Designing a minibinder against UPF0235 protein A3840_02065

The target is UPF0235 protein A3840_02065 from Alphaproteobacteria, and the sequence used here may be a single domain of it. The site spans several of its strands, its N-terminal tail and its C-terminal helix.

Target sequence: MQASGLILHVRVTPNAGRDAIMGVESRDDGTSVLRVRVAAVPDKGKANAALMALLARALDVPKSSLSLVSGETGRIKALAVKGDADLLAARARALA

Starting binder, 92 residues: SLEEEMERLIEELSKKAVKDLKRSIFAAGYFERLYKNFKRIVKKFPDKEEFARRFRERLIKRLKENGYKGFVEVYGKDIDKLLKEAVEEAKQ

Predicted complex (target, then binder):
């Protein structure tokens, strides 16, 4: 089976003081997201690009490994991270 | 009836697939779980290709409804391959 990797859900705060990963947020519907702040402004994909650059560095993967799969215009986003799923899950858990 | 059971399981399986995608910060193993669950269910039906076709249609619809149009764009062909592989395995 070819598809492998991690689907990562995040809540993004743009226009922040700096880029940072803030930890896990539990939501009222029983789901959880990783809270992320980016300095970039929210328009024209700048926040999305900054988010992907930050997460690529944090997960130690090439930026080309990430694709936005949900939430193009919203603050709750999902990213696909290509690669070894077990390795990526371990790295992602270290960010929480 | 067989038709009623097919529709019921398509609804249940497609809802679970979207729920599984949403439930975790880290949806690792999502595709393996989808494959396993689909293969187990499709084994129950004689026209496995028709079950797969209807399930695919329903899953794509639910993904788009839940804001995962981008997921369909990125993984649509992978889903097609996954379902086809599961049907072939289920025939054995």
């Amino acid at each position: 089976m070819q598809a492998s990797g991690l689907i990562l859900h995040v809540r993004v705060t743009p226009n922040a003081g700096r880029d940072a990963i803030m930890g896990v947020e539990s939501r009222d519907d029983g789901t959880s997201v990783l809270r992320v702040r980016v300095a970039a402004v929210p328009d024209k994909g700048k926040a999305n690009a900054a988010l992907m650059a930050l997460l690529a560095r944090a997960l130690d993967v090439p930026k080309s490994s990430l694709s936005l799969v949900s939430g193009e215009t919203g603050r709750i986003k999902a990213l696909a991270v290509k690669g070894d799923a077990d390795l990526l899950a371990a790295r992602a858990r270290a960010l929480a | 009836s067989l038709e009623e059971e097919m529709e019921r399981l398509i609804e249940e399986l497609s809802k679970k697939a979207v729920k599984d995608l949403k439930r975790s910060i880290f949806a690792a193993g999502y595709f393996e779980r989808l494959y396993k669950n689909f293969k187990r269910i499709v084994k129950k039906f004689p026209d496995k290709e028709e079950f797969a076709r209807r399930f695919r249609e329903r899953l794509i619809k639910r993904l788009k409804e839940n804001g995962y149009k981008g997921f369909v764009e990125v993984y649509g062909k992978d889903i097609d391959k996954l379902l086809k592989e599961a049907v072939e395995e289920a025939k054995q």

The binder is mostly helical. At the start, the loop between its first two helices forms backbone hydrogen bonds with target I7 and H9. Helix 2 lies by the target's N-terminus, and helix 4 runs past target V69, S70 and A80. All the structures and effects on binding described here come from computational prediction, and none from a laboratory experiment. Each candidate is built on the incumbent, the best design so far, and ranked against it. Substitutions always refer to the binder.

1. What comes of A28P+Y30P, which puts one proline in the loop and another in helix 2? The candidate ranks about level with the incumbent, so the starting design stays. Binder A28 only grazes target G5, L6, A85 and A89, whereas P28 rests on target A85. Y30 has no steady contact, while P30 meets target I7, and binder G29 gains a backbone hydrogen bond with target G5. These added contacts bring no clear predicted benefit.

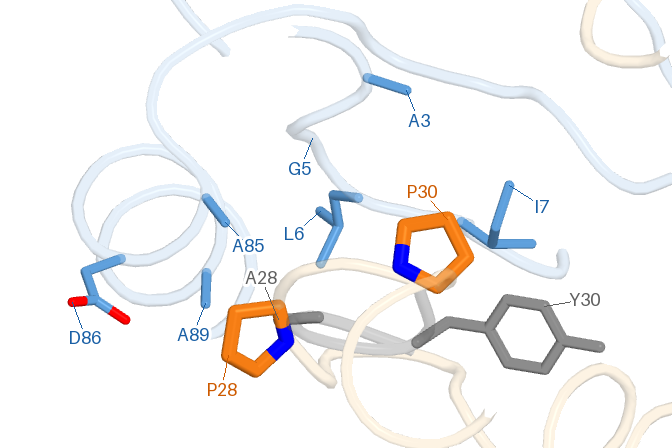
A28P+Y30P near target G5, L6, I7, A85 and A89, with old side chains in gray, new ones in orange and target residues in blue. These views use one predicted model apiece and draw its polar contacts as dashes; the text follows the consensus of the predictions, so the two can differ.

2. How does helix 4 take two glutamates, Y68E+K81E? This candidate ranks far worse. In the incumbent, Y68 hydrogen-bonds to target H9 and lies against target S70, while binder K81 makes no lasting contact. The candidate has no reliably predicted pose. Losing the tyrosine is a plausible cause, but the charge reversal at position 81 may contribute.

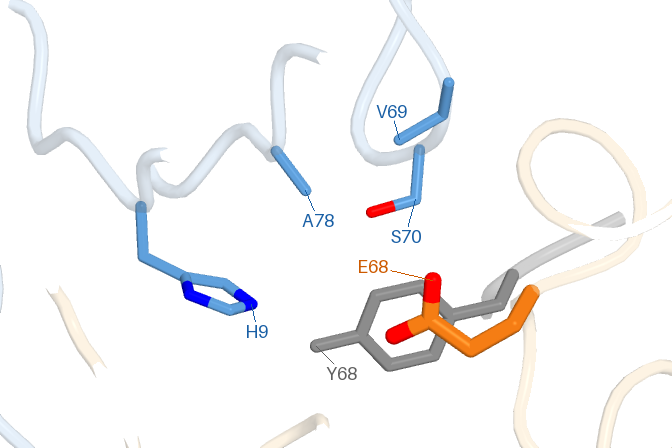
Y68E beside target H9, V69, S70 and A78.

3. What if glycine gives way to tyrosine in helix 4, as G70Y? The result ranks worse. Binder G70 forms a backbone hydrogen bond with target V69, and with tyrosine there the binder's placement becomes uncertain. A bulky ring may keep the two backbones apart, or the chain may need a conformation that glycine adopts more easily.

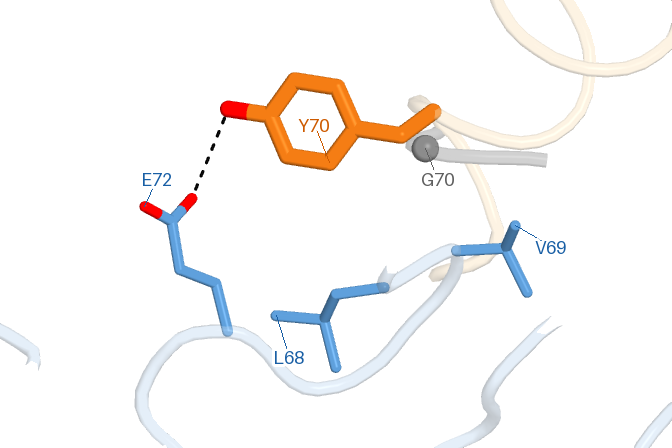
G70Y with target L68, V69 and E72.

4. Further along helix 4, how does Y75I fare? It ranks worse than the incumbent. Binder Y75 leans on target A80, and the isoleucine version yields no dependable pose. A shorter, branched side chain may be unable to reach the strand surface that the ring covers.

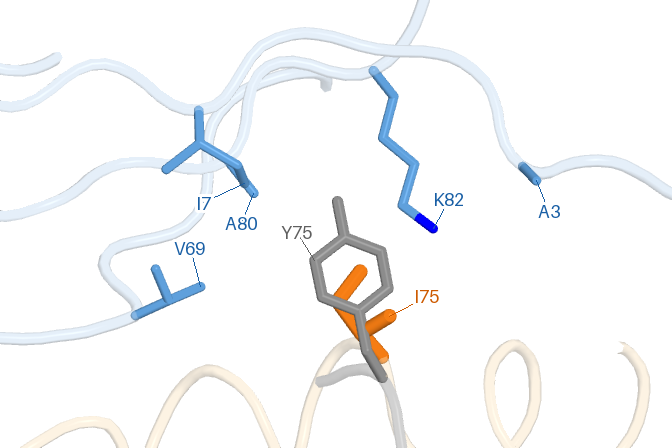
Y75I among target A3, I7, V69, A80 and K82.

5. Where does Y68T, which keeps a hydroxyl on a smaller side chain, leave the design? It ranks worse. The prediction settles on no clear arrangement to compare with the tyrosine's contacts at target H9 and S70. Threonine holds its hydroxyl close to the backbone, so it probably offers neither the reach nor the flat packing surface of tyrosine.

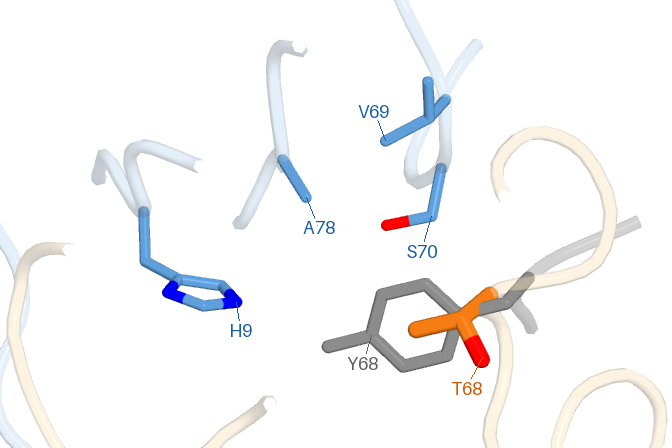
Y68T near target H9, V69, S70 and A78.

6. What follows from R23K+E32D, two charge-preserving substitutions in helices 1 and 2? The pair ranks better and becomes the incumbent. K23 only brushes target T31, as R23 does. E32 lies against target M1, whereas the shorter D32 just grazes target Q2. Binder Y35 and L82 also move from target M1 to Q2, and binder G70 loses its hydrogen bond with target V69. The rearrangement around the target's tail may help, but the contacts give no clear reason, and neither substitution can be credited alone.

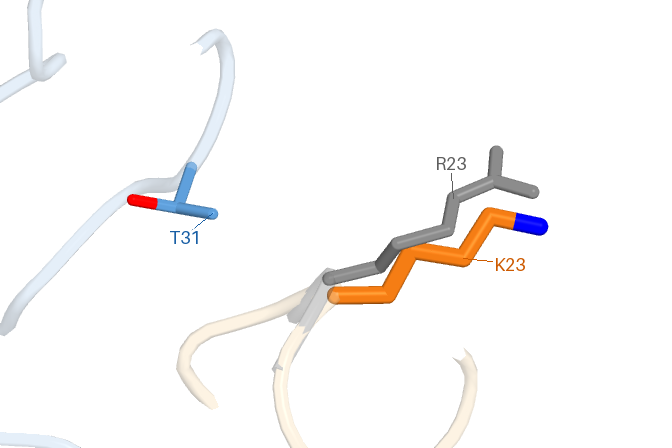
R23K next to target T31.

7. How does a long, positively charged side chain do in helix 4, with Y68R? The candidate ranks far worse. Arginine has length and can donate hydrogen bonds, yet no trustworthy pose emerges. Glutamate, threonine and arginine all appear in poorer candidates, which suggests that the surface at target H9 and S70 suits an aromatic ring with a polar tip.

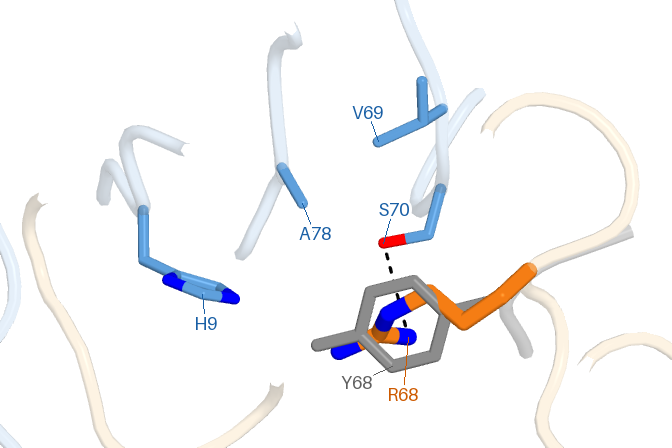
Y68R alongside target H9, V69, S70 and A78.

8. Does K22R, in helix 1, move the ranking? Yes, it ranks worse. Lysine and arginine both merely skim target H9 and T31. Elsewhere, binder I25 loses its backbone hydrogen bond with target H9, and binder L82 leaves target Q2. The larger charged group may act indirectly, by disturbing the neighbouring loop.

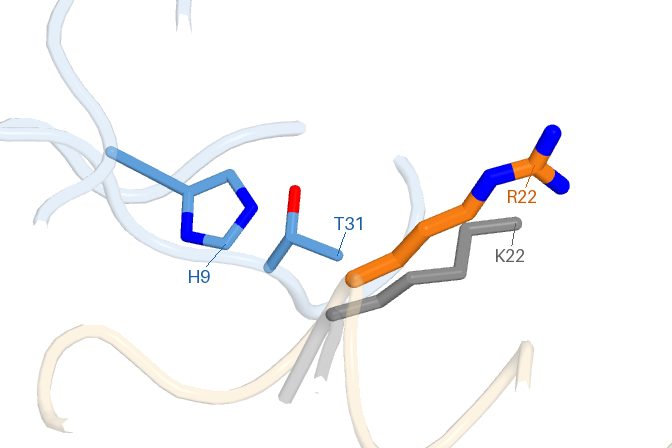
K22R with target H9 and T31.

9. What happens when I25F brings another aromatic ring into the loop? It ranks better and is carried forward. I25 touches target V24, S32 and V33 and pairs its backbone with target H9. F25 keeps all of this, reaches target L8, L34, A92 and A96, and adds backbone hydrogen bonding to target S32. The ring appears to fill a hydrophobic pocket between the target's strands and its last helix. Binder F26 also picks up target A89, and binder G70 regains its bond with target V69, although binder A27 and Y35 stop packing against target I7 and Q2, respectively.

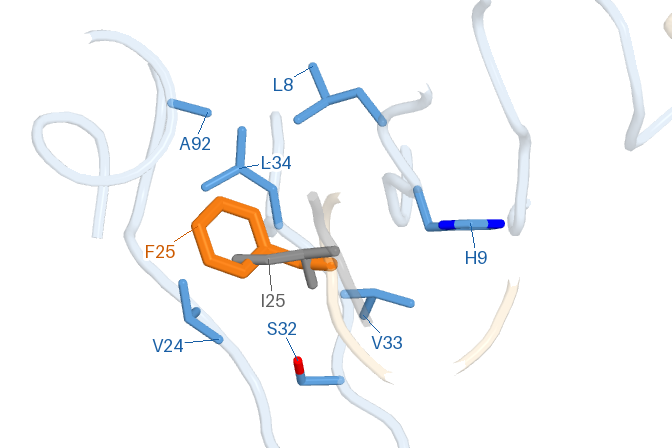
I25F among target L8, H9, V24, S32, V33, L34 and A92.

10. What is the effect of F25M+L82Y, which alters the loop and helix 4 together? The combination ranks far worse. M25 keeps the backbone hydrogen bonds but no longer packs against target L8, S32 or A96. Binder L82 has no steady contact in this incumbent, while Y82 meets target M1 and A3 and hydrogen-bonds to the backbone of target Q2 and A3. Binder E85 also reaches target M1. Poorer filling of the pocket may outweigh these additions at the tail, though the two effects cannot be separated.

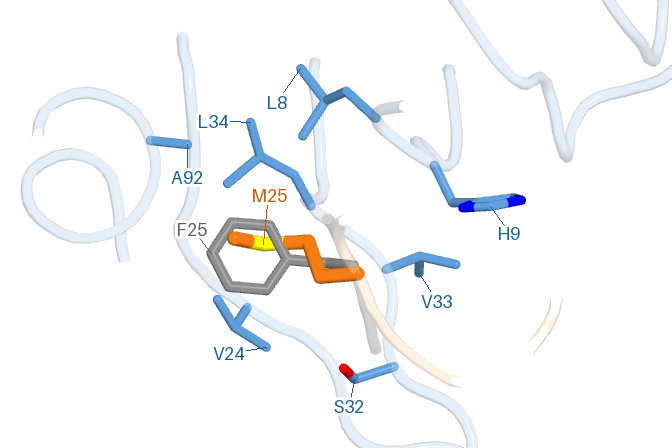
F25M with target L8, V24, S32, V33, L34 and A92.

11. How does the loop respond to a negative charge, A28E? The design ranks far worse. Where alanine makes only glancing contact, E28 rests on target A89 and forms a salt bridge with target R93, and binder K23 gains a backbone hydrogen bond with target S32. However, E28 also sits near the negatively charged target D86. Fitting a larger, charged group against this helix may cost more than the salt bridge returns.

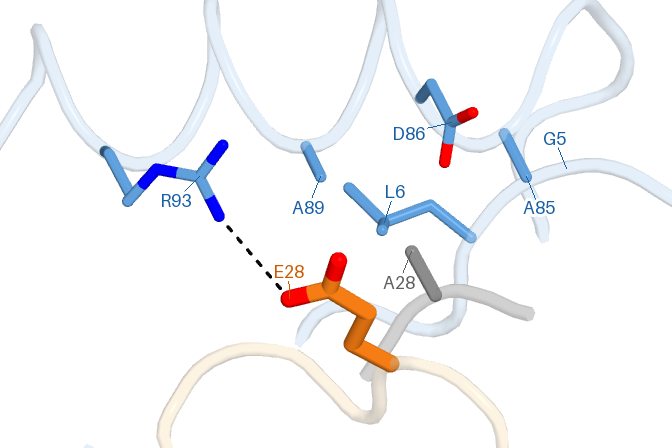
A28E near target A85, D86, A89 and R93.

12. What about L21N, a polar residue of similar size in helix 1? It ranks far worse than the incumbent. Binder L21 sits against target I7, and with asparagine the complex cannot be placed with any certainty. An amide is probably a poor partner for that hydrophobic side chain, and it may also destabilize the binder's helix.

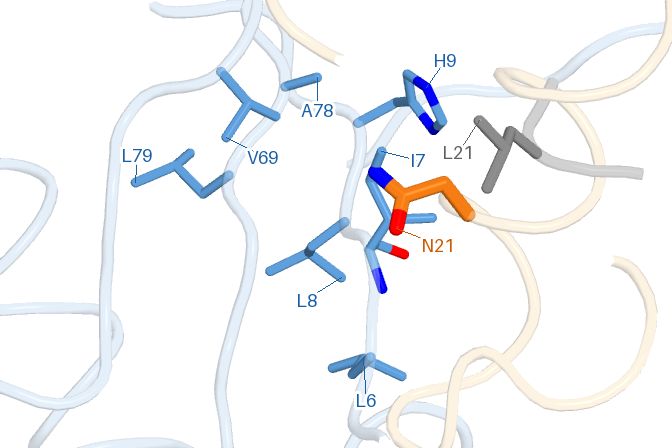
L21N laid onto the earlier design's pose, with target L6, I7, L8, H9 and V69.

13. Where does L82E, in helix 4, land? This one ranks worse. Neither side chain holds a steady contact with the target, so the effect seems indirect. Binder S24 and G70 lose their hydrogen bonds to target H9 and V69, respectively, while binder G29 gains one with target G5. Leucine may help hold the binder's helices in position.

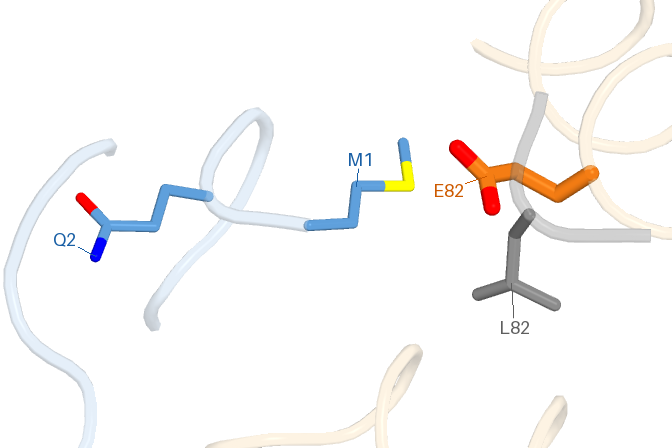
L82E beside target M1 and Q2.

14. How do two beta-branched residues, L21I+S24V, perform in helix 1 and the loop? Together they rank worse. The packing of L21 against target I7 fades to light contact with target I7 and H9. The backbone hydrogen bond from S24 to target H9 disappears, and V24 only skims target H9 and S32. Branching near the backbone may shift this segment, and either substitution could be responsible.

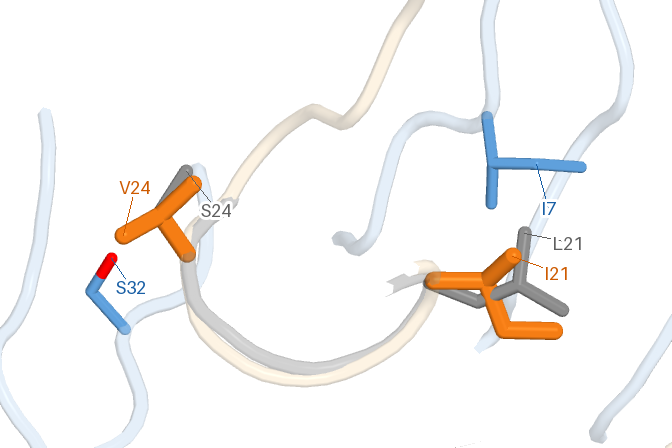
L21I+S24V with target I7 and S32.

15. What does Y30M do at the start of helix 2? It ranks better and joins the incumbent. By this stage Y30 lies against target L6 and I7, and M30 touches the same residues, while binder Y35 regains target Q2. A flexible, nonpolar side chain may fit this hydrophobic patch more comfortably, though the unchanged partners leave the reason open.

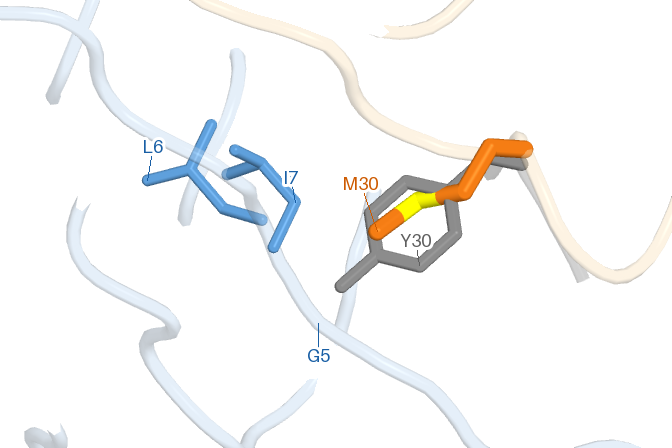
Y30M next to target G5, L6 and I7.

16. With M30 in the binder, how does A28E fare? Again it ranks far worse. Glutamate replaces alanine's light contacts with packing against target A89 and a salt bridge to target R93. Among several shifts elsewhere, binder M30 loses target I7, and binder Y35 and L82 lose target Q2. No close approach to target D86 appears this time, so repulsion alone is unlikely to explain both results. Crowding, or the cost of partly burying a charge, fits both.

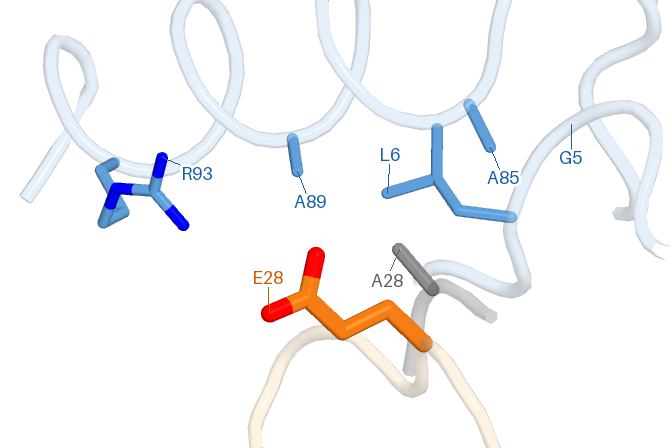
A28E with target G5, L6, A85, A89 and R93.

17. What results from stiffening the loop with F25P? The candidate ranks worse. P25 keeps the backbone hydrogen bond with target H9 and touches target V24, S32 and V33. It gives up the phenylalanine's contacts with target L8, L34, A92 and A96, as well as its hydrogen bonds to target S32. Binder K23 and S24 find new hydrogen bonds, but these apparently cannot make up for an emptier pocket.

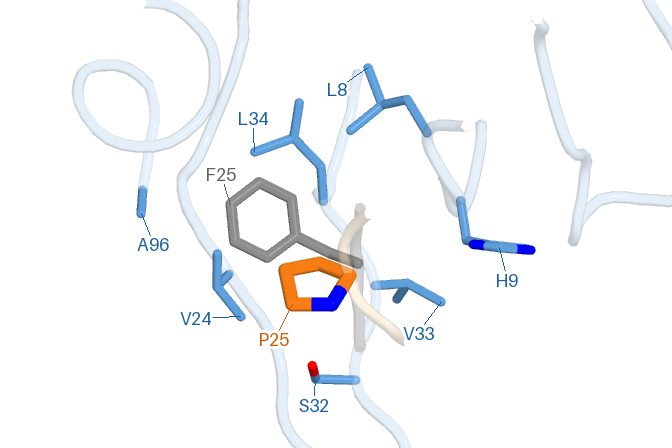
F25P among target L8, H9, V24, S32, V33, L34 and A96.

18. How does L82E compare when made on the present incumbent? It ranks far worse. Here L82 rests against target Q2, whereas E82 finds no stable partner. Binder Y35 also loses target Q2, while binder A28 gains target A89. Since glutamate is disfavored whether or not the leucine touches the target, position 82 may also support the binder's own hydrophobic packing.

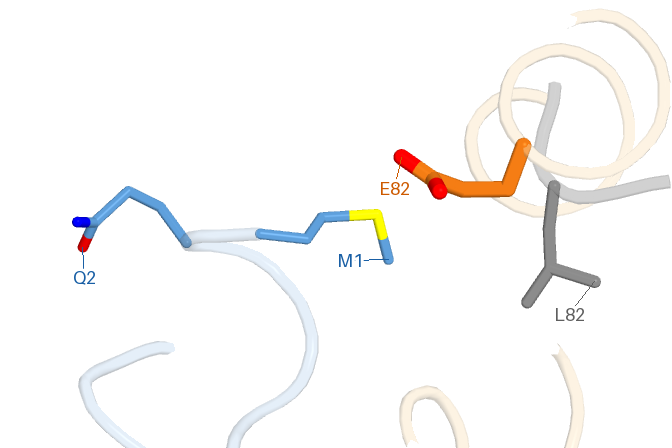
L82E near target M1 and Q2.

The best design overall is candidate 15, which carries R23K+I25F+Y30M+E32D. It ranks far better than the starting design, and its interface is predicted with confidence.

Final sequence: SLEEEMERLIEELSKKAVKDLKKSFFAAGMFDRLYKNFKRIVKKFPDKEEFARRFRERLIKRLKENGYKGFVEVYGKDIDKLLKEAVEEAKQ

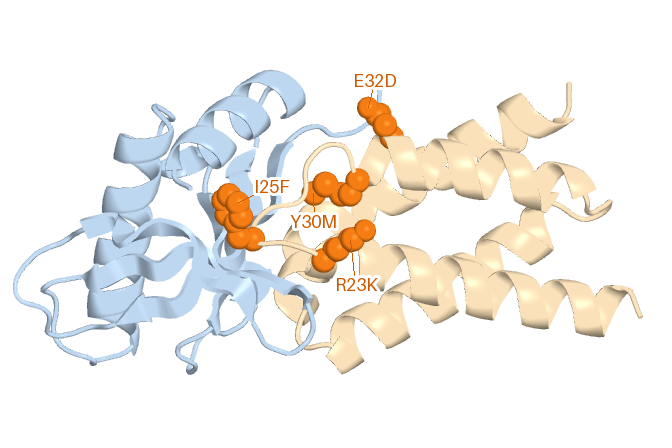
The whole final complex, with the target in pale blue, the binder in pale orange and the side chains that differ from the start as orange spheres.

The predictions favor a binder whose loop pairs its backbone with target I7, H9 and S32 while covering the hydrophobic surface nearby. Phenylalanine is the best residue tried at binder position 25, where it reaches target L8, L34 and A92. Beside it, binder F26 spans target L6, L8 and the last helix. Methionine is preferred to tyrosine at binder position 30, and small alanine to glutamate at 28. Binder K23 and D32 are supported only as a pair.

Along helix 4, the predictions favor tyrosine at 68 for target H9 and S70, glycine at 70 beside target V69, tyrosine at 75 over target A80, and leucine at 82. Binder F71 and V74 also contact target V69, though no candidate varies them. In helix 1, leucine at 21 and lysine at 22 are worth keeping. The predictions disfavor glutamate at binder 28 or 82, asparagine at 21, a bulky ring at 70, and the tested replacements of the aromatic rings at 25, 68 and 75, even where a candidate gains a salt bridge or extra hydrogen bonds.